# Minibinder design against a Klebsiella HepT-like ribonuclease domain-containing protein

Target, a HepT-like ribonuclease domain-containing protein from Klebsiella: NADKNRDLIYGTFMNSFRMLERKLGMLYSSIYNNRVVNKLANEQQINSKKIKVHVPISRMLRDLVSSGIIDPYFGEEISSIIRYRNALVHTTETDPSQKMVDRISIVIEKINGIFREQFPDFINK

Starting binder: MSEAFRALSEEVNSARTYAVAIGVDDDAVFDLIEEFARVIEEEGPDGSTAEMKEIVRQLLEKLEAQGANPGLIEAVRSLLKRLDSL

The predicted pose of the binder on its target:
Amino acid sequence: NADKNRDLIYGTFMNSFRMLERKLGMLYSSIYNNRVVNKLANEQQINSKKIKVHVPISRMLRDLVSSGIIDPYFGEEISSIIRYRNALVHTTETDPSQKMVDRISIVIEKINGIFREQFPDFINK
Amino acid sequence: MSEAFRALSEEVNSARTYAVAIGVDDDAVFDLIEEFARVIEEEGPDGSTAEMKEIVRQLLEKLEAQGANPGLIEAVRSLLKRLDSL
């Protein structure tokens, strides 16, 4: 049962982390996607609509913090979760933690809140 | 790209933003929204309206099954009506 519980916590955290990445990517795309793609296309004379740009999560987070969309303290909280996920995936010494499941759930809700602040007219419809 | 397709693209982006804002955490919902956006980008005005309608209908079914926010459901219904008028 301890092994089953550990696997459940691991799976729950990893599913939540996937959602965190997805929502960060959506926030980043809504703000930065056309700027980065257009710059690359202009430099390489390529149609910007056909370029797939892979932006690492650390770059996305840095840009969102520098723009003020994500405050630096929240940015560090997200960075801490990324480091935990990397340790969890790359080592056998980091155990899945319900504390980290709870923490990432709070982080995701904060990101939902950023969307509400950016687009307030949609909330009351 | 035609003006109608720009308006459609803006509506799907608004639906995505709204889904995040109200706390949707279902990958299947976002997968369908992203698939719809992909079809618009790749097919454009000459693309299959039937494919777009099917994607939007599946999205509506998932949202209704989850008891999602009525505003989001109405936004998706508006997308379907716009597609029917094309």
């Amino acid at each position: 049962n301890a092994d089953k519980n550990r696997d459940l916590i691991y799976g729950t955290f990893m599913n939540s982390f996937r959602m965190l990445e997805r929502k960060l990517g959506m926030l980043y795309s809504s703000i930065y996607n056309n700027r980065v793609v257009n710059k690359l296309a202009n430099e390489q004379q390529i149609n910007s609509k056909k370029i797939k740009v892979h932006v690492p999560i650390s770059r996305m987070l840095r840009d969102l913090v520098s723009s003020g969309i994500i405050d630096p303290y929240f940015g560090e909280e997200i960075s801490s979760i990324i480091r935990y996920r990397n340790a969890l995936v790359h080592t056998t010494e980091t155990d899945p933690s319900q504390k980290m499941v709870d923490r990432i759930s709070i982080v995701i809700e904060k990101i939902n809140g950023i969307f509400r602040e950016q687009f307030p007219d949609f909330i009351n419809k | 790209m035609s003006e109608a397709f720009r308006a459609l693209s803006e509506e799907v982006n608004s639906a995505r933003t709204y889904a995040v804002a109200i706390g949707v955490d279902d990958d299947a919902v976002f997968d369908l929204i992203e698939e719809f956006a992909r079809v618009i980008e790749e097919e454009g005005p000459d693309g299959s309206t039937a494919e777009m309608k099917e994607i939007v209908r599946q999205l509506l079914e998932k949202l209704e099954a989850q008891g999602a926010n009525p505003g989001l459901i109405e936004a998706v219904r508006s997308l379907l009506k716009r597609l029917d008028s094309l």

All structures and outcomes here were computed rather than measured, with each effect judged by comparing predicted interfaces.

Mutant 1. Changing Ala21 to Gly in the binder's first helix outperformed the starting design in silico. Both residues made a backbone hydrogen bond to target Arg116, so the contacts did not explain the gain from removing a methyl group. This mutant became the working design.

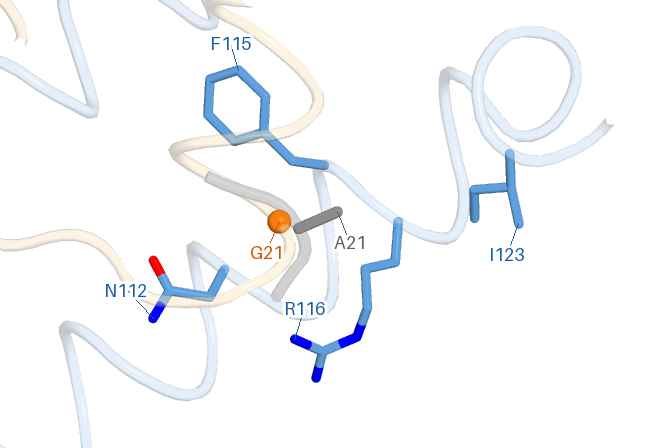
Ala21 to Gly near target Asn112, Phe115, Arg116 and Ile123, with the old side chain gray, the new one orange and target residues blue. Throughout, dashed lines are the polar contacts of just the one model drawn; only those that persist from model to model count as bonds in the text.

Mutant 2. Tyr18 to Gly, together with Asp25 to Met, underperformed the working design by a wide margin and was dropped. Tyr18, in the first helix, had only grazed target Phe122, while Asp25, in the following loop, had formed a salt bridge with target Lys23. No reliable pose emerged. Losing that charge pair or loosening the helix with glycine could each have contributed.

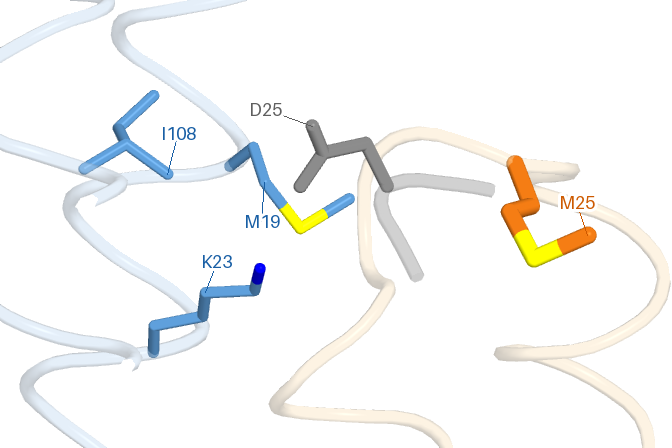
Asp25 to Met, overlaid on the earlier design's pose, with target Met19, Lys23 and Ile108.

Mutant 3. With Asp25 to Asn and Asp27 to Asn, the binder outperformed the working design, and both edits were kept. Asn25 exchanged the salt bridge for hydrogen bonds to target Lys23, Glu109 and Asn112. In the second helix, position 27 gave up salt bridges to target Arg18 and Arg22. Its new amide hydrogen-bonded to target Arg22 and Asn15, including the Asn15 backbone, and lay against target Arg18 and Met19. Binder Asp31 took over the pairing with target Arg18, although some first-helix contacts lapsed. Amides both donate and accept hydrogen bonds, which probably suited this mixed polar surface. Neither edit was tested alone.

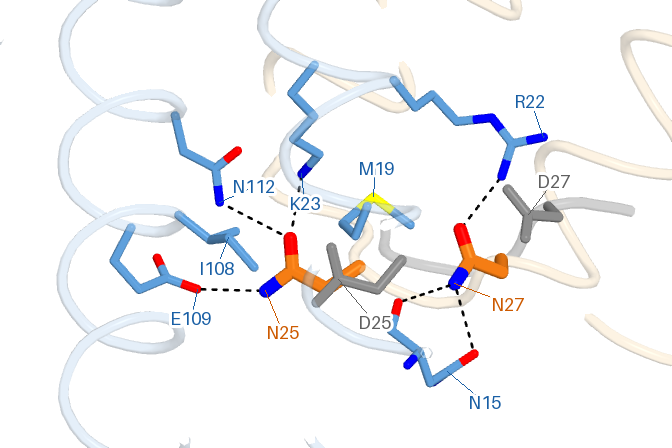
Asp25 to Asn and Asp27 to Asn among target Asn15, Met19, Arg22, Lys23, Glu109 and Asn112.

Mutant 4. Asn27 to Pro underperformed badly and was discarded. The model could not place this binder with confidence. Proline has neither a side-chain amide nor a backbone NH, and the likely cost was the hydrogen bonding to target Asn15 and Arg22, perhaps along with a change in local backbone shape.

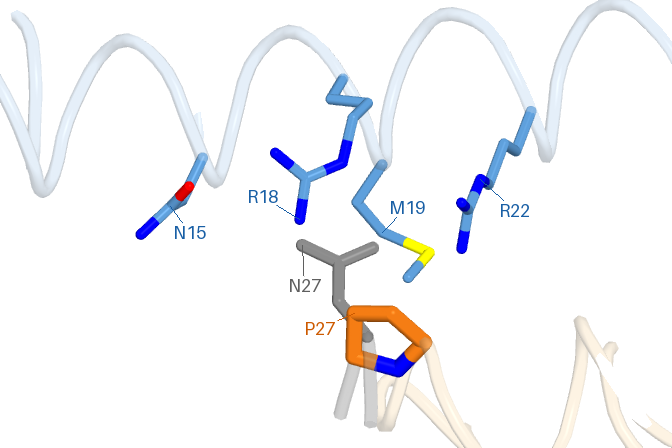
Asn27 to Pro beside target Asn15, Arg18, Met19 and Arg22.

Mutant 5. Replacing Val20 with Ser in the first helix also left the binder far behind the working design. Valine had rested against target Met26 and Phe115, whereas serine reached only Phe115. A small polar side chain was probably a poor cover for this hydrophobic patch, and Val20 stayed.

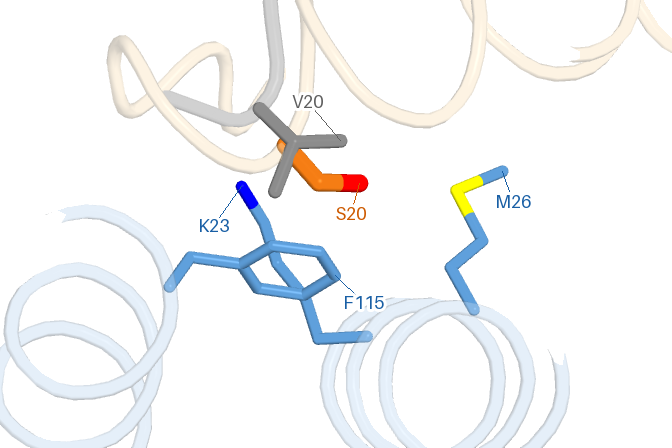
Val20 to Ser with target Lys23, Met26 and Phe115.

Mutant 6. Gly21 to Trp performed about level with the working design. Glycine had been in marginal contact with target Arg116 and Ile123. Tryptophan spread over target Phe115, Arg116, Phe119 and Phe122, and made hydrogen bonds involving the backbone with Arg116 and Phe119, while binder Phe30 lost touch with target Met26. The site evidently had room for a large ring, but the added contacts brought no net benefit. Gly21 was retained.

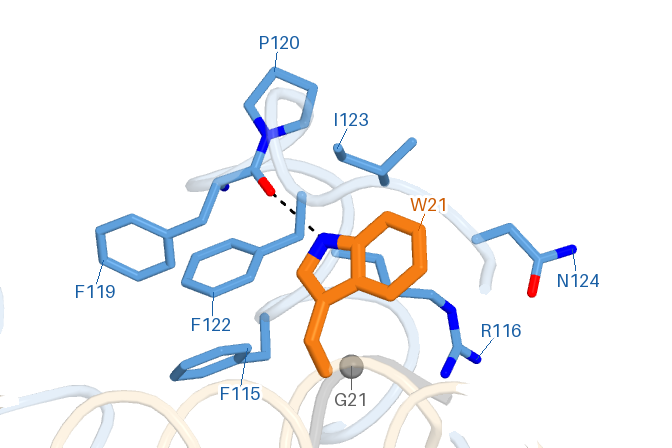
Gly21 to Trp with target Phe115, Arg116, Phe119, Phe122 and their neighbors.

Mutant 7. Thr17 to Ile, in the first helix, outperformed the working design and replaced it. Threonine had contacted target Phe115 and Phe122, and isoleucine settled against Phe119, Phe122 and Ile123. Binder Val20 and Phe30 also regained contact with target Lys23, and Gly21 recovered its backbone hydrogen bond to target Arg116. A longer side chain with more hydrocarbon plausibly fitted the aromatic cluster better.

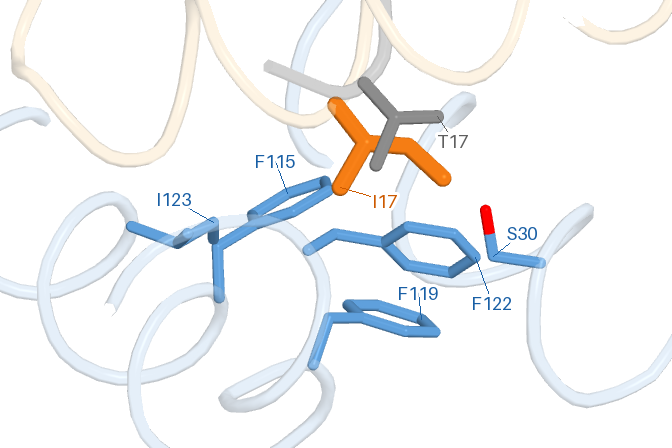
Thr17 to Ile facing target Phe115, Phe119, Phe122 and Ile123.

Mutant 8. The loop edit Asn25 to Val underperformed heavily and was not kept. The hydrogen bonds to target Lys23, Glu109 and Asn112 disappeared, leaving only a faint contact with target Met19. Since this was the sole edit, it was good evidence that Asn25 mattered, most likely because it linked polar groups that valine could not engage.

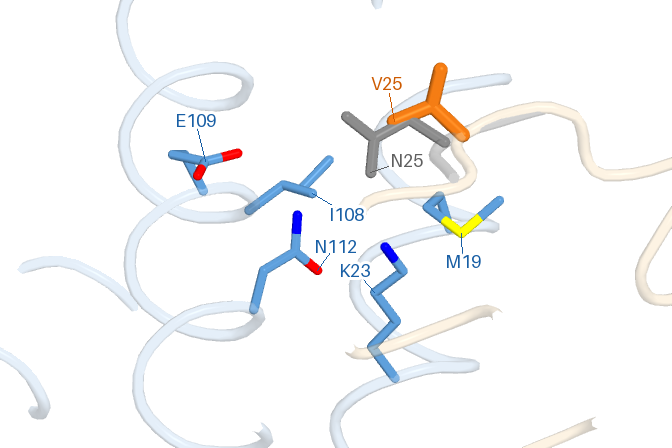
Asn25 to Val with target Met19, Lys23, Ile108, Glu109 and Asn112.

Mutant 9. Combining Val20 to Arg with Asn27 to Val produced a binder that greatly underperformed, and both edits were rejected. There was no trustworthy pose to inspect. The pair put a positive charge where valine had met target Lys23, Met26 and Phe115, and removed the amide that had bonded to target Asn15 and Arg22. Either could have been responsible.

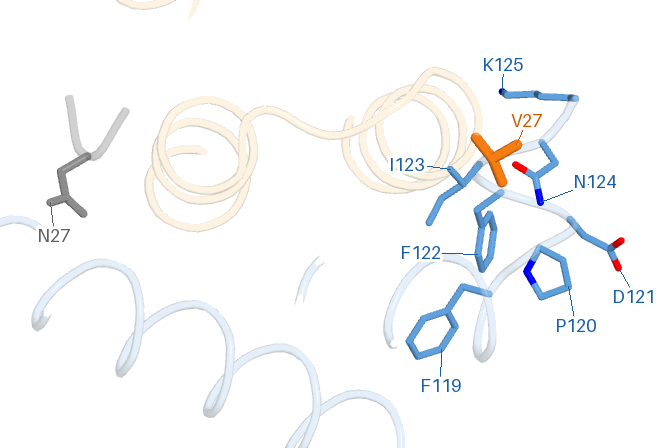
Asn27 to Val, overlaid on the earlier design's pose, with target residues Phe119 through Lys125.

Mutant 10. Ile17 to Arg outperformed in silico and became the working design. Of isoleucine's partners on the target, Phe119, Phe122 and Ile123, arginine kept only Phe122. Binder Tyr18 gained contact with target Lys125, and Val20 with target Phe122. Binder Arg16, Val20 and Gly21 lost their respective contacts with target Met26, Lys23 and Arg116. Arginine can lay its long chain or charged group against an aromatic ring, but the contacts did not clearly account for the gain. Position 17 did not need to be strictly hydrophobic.

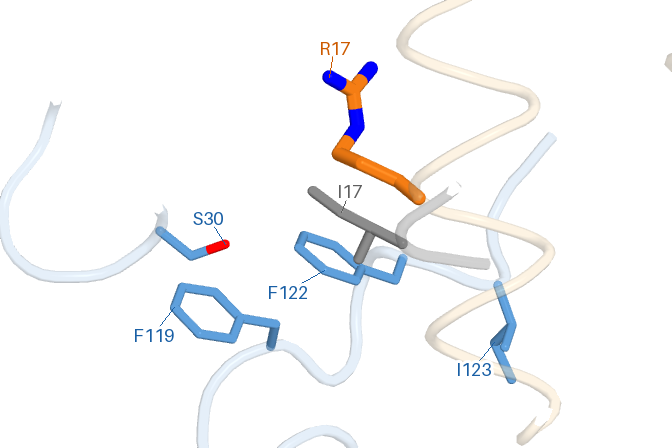
Ile17 to Arg with target Ser30, Phe119, Phe122 and Ile123.

Mutant 11. Tried in this new background, Val20 to Ser underperformed sharply and was again set aside. Serine hydrogen-bonded to target Lys23 and Asn112 and still touched Phe115, but lost valine's contacts with target Met26 and Phe122. Binder residues 16 to 18 picked up contacts on the same hydrophobic patch without rescuing the result. Polar bonds apparently could not substitute for nonpolar bulk at position 20.

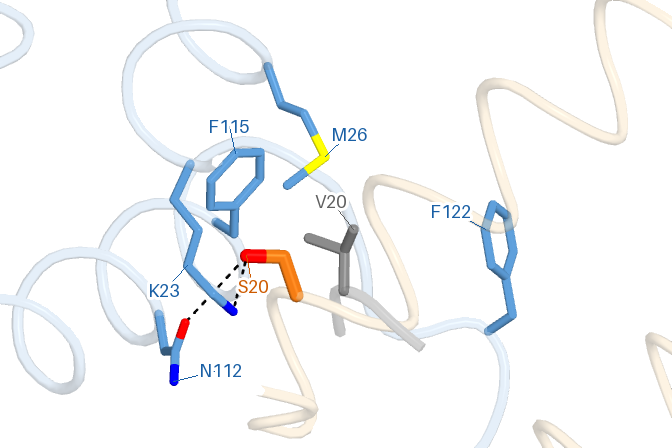
Val20 to Ser with target Lys23, Met26, Asn112, Phe115 and Phe122.

Mutant 12. Leu59 to Ile and Gln66 to Glu, both in the third helix, together underperformed the working design and were not adopted. Neither position had a consistent contact with the target before or after, so the contacts offered no explanation. An indirect effect on the binder's fold or charge was possible.

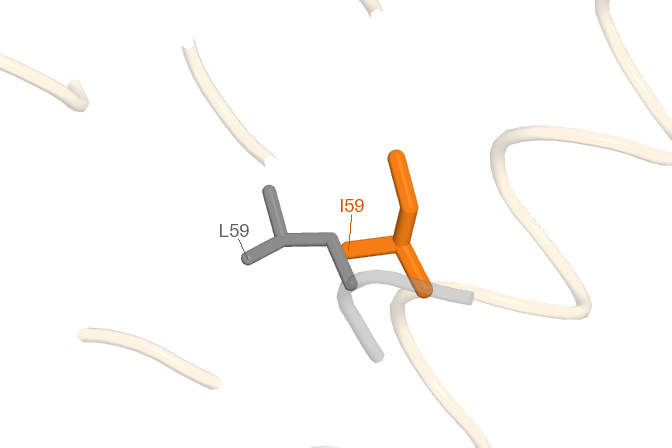
Leu59 to Ile, with no target residue near enough to be drawn.

Mutant 13. A mutant carrying Arg17 to His, Tyr18 to Arg and Glu34 to Gln fell far short of the working design and was abandoned. Its placement on the target was uncertain. The edits altered the residues that had touched target Phe122, Ile123 and Lys125, and neutralized the second-helix glutamate that had paired with target Arg22. The added positive charge may have been unwelcome beside the target's basic residues, but no edit could be singled out.

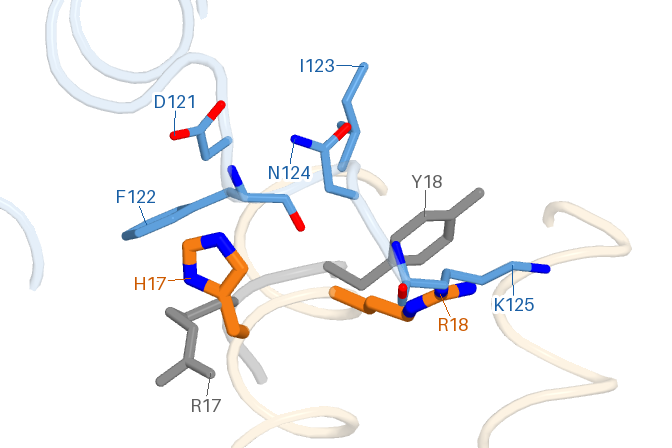
Arg17 to His and Tyr18 to Arg, overlaid on the earlier design's pose, with target Asp121 through Lys125.

Mutant 14. Arg17 to Ile, Val20 to Tyr and Glu41 to Gln jointly outperformed the working design, and all were carried forward. Ile17 touched target Phe122 as arginine had, and position 41, in the second helix, made no lasting target contact in either form. Tyr20 kept valine's contacts with target Met26, Phe115 and Phe122 and extended to Arg22 and Lys23, while binder Phe30 lost target Met26. The ring's reach across both target segments was a plausible source of the gain, though this mutant did not isolate it.

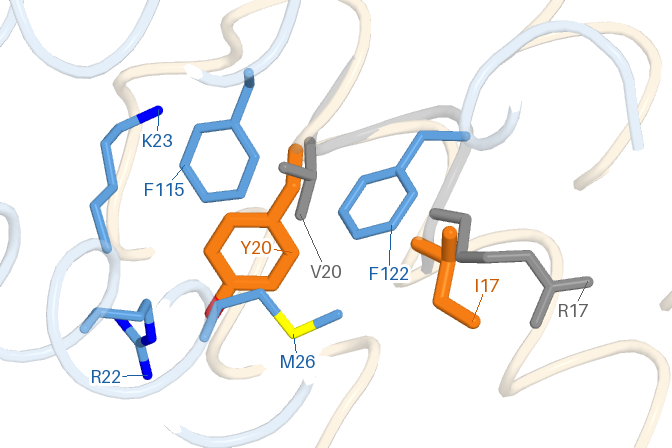
Val20 to Tyr and Arg17 to Ile with target Arg22, Lys23, Met26, Phe115 and Phe122.

Mutant 15. Arg16 to Lys in the first helix, paired with Phe30 to Ile in the second, underperformed markedly, so the working design stood. Lys16 sat against target Met26, which arginine had only brushed, and Ile30 kept phenylalanine's contacts with target Met19 and Arg22. Binder Ile17 and Tyr20 made some new contacts, but Tyr20 left target Phe122 and binder Glu34 lost its salt bridge to target Arg22. These losses beyond the edited sites may have mattered most.

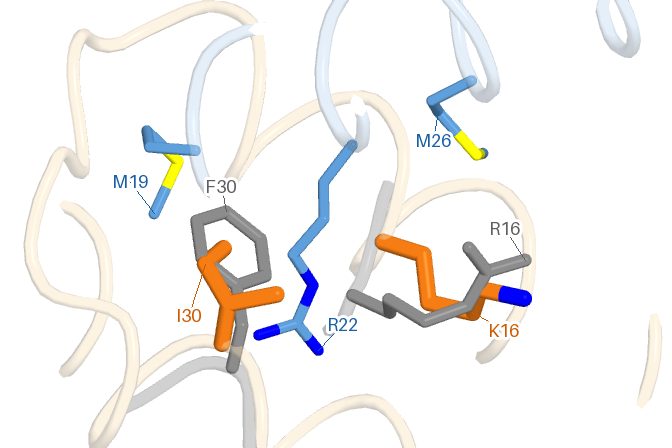
Phe30 to Ile and Arg16 to Lys with target Met19, Arg22 and Met26.

Mutant 16. On its own, Tyr20 to Leu underperformed by a large margin, and tyrosine was retained. Leucine still met target Lys23, Met26 and Phe115 but reached neither Arg22 nor Phe122. New contacts from binder Arg16 to target Met26 and from Ile17 to target Phe115 did not compensate. In this background hydrophobicity alone was insufficient, and tyrosine's length and flat ring seemed to be important.

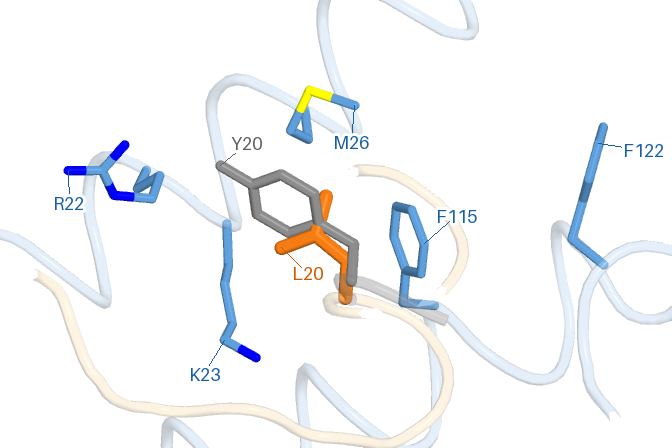
Tyr20 to Leu with target Arg22, Lys23, Met26, Phe115 and Phe122.

Mutant 17. The binder with Val24 to Arg and Glu34 to Asp strongly underperformed, and neither edit survived. In the loop, Val24 had made a backbone hydrogen bond to target Lys23, whereas Arg24 found no stable partner. Asp34 preserved the salt bridge to target Arg22. The pose moved, creating some first-helix contacts but separating binder Tyr20 from target Phe122 and Asn27 from target Met19. Repulsion near target Lys23 or the shorter acid at position 34 might have caused the shift.

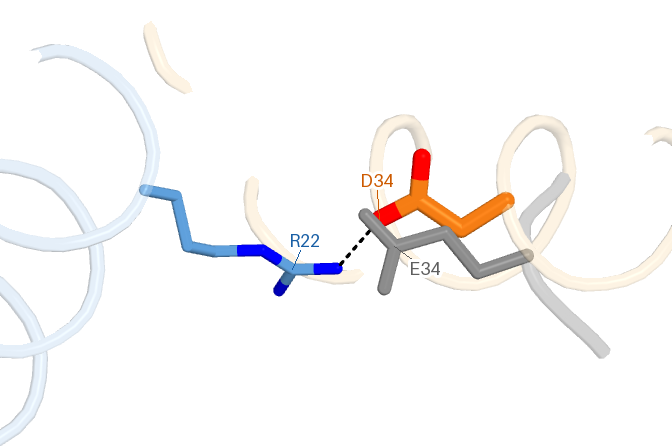
Glu34 to Asp beside target Arg22.

Mutant 18. Arg16 to Met considerably underperformed the working design and was not taken up. Methionine made fuller contact with target Met26 than arginine had, but the pose shifted and binder Tyr20 again lost target Phe122. As with Lys16, closer contact at this position accompanied a poorer result, suggesting that the overall seating mattered more than the local gain.

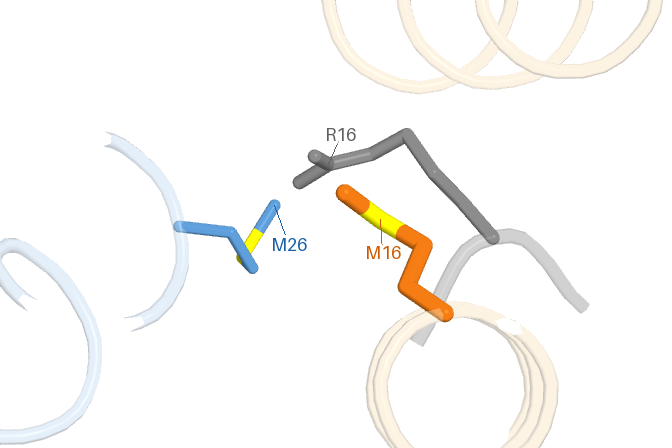
Arg16 to Met beside target Met26.

The best design overall was mutant 14, which far outperformed the starting binder in silico and had a confidently predicted interface. It carried Thr17 to Ile, Val20 to Tyr, Gly in place of Ala21, Asp25 to Asn, Asp27 to Asn and Glu41 to Gln.

Final binder: MSEAFRALSEEVNSARIYAYGIGVNDNAVFDLIEEFARVIQEEGPDGSTAEMKEIVRQLLEKLEAQGANPGLIEAVRSLLKRLDSL

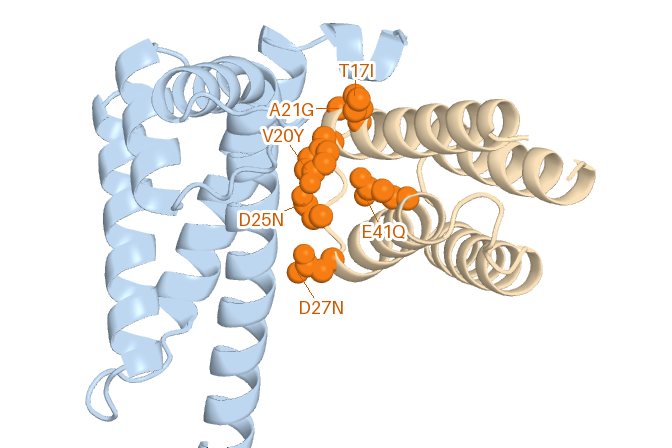
The final complex, with the target pale blue, the binder pale orange and side chains that differ from the start shown as orange spheres.

The predictions favored a binder that combined hydrophobic coverage with well-placed polar groups. At binder position 20 they favored tyrosine spanning target Arg22, Lys23, Met26, Phe115 and Phe122, and all the later mutants that lost its Phe122 contact fared much worse. Beside it, position 17 did well with Ile or Arg against target Phe122, and position 21 accepted Gly or Trp. The polar side favored binder Asn25 for target Lys23, Glu109 and Asn112, and binder Asn27 for target Asn15 and Arg22. The best design also kept Asp31 paired with target Arg18 and Arg22, Glu34 with target Arg22, Phe30 against target Met19 and Arg22, Tyr18 against target Ile123, and the Val24 backbone bonded to target Lys23, though none of these binder residues was edited alone.

The clearest things to avoid, on these predictions, were serine at binder position 20 or leucine in place of its tyrosine, valine at 25, proline at 27 and methionine at 16. Extra contacts were not reliably helpful, particularly when they came with a change in how Tyr20 and the asparagines met the target.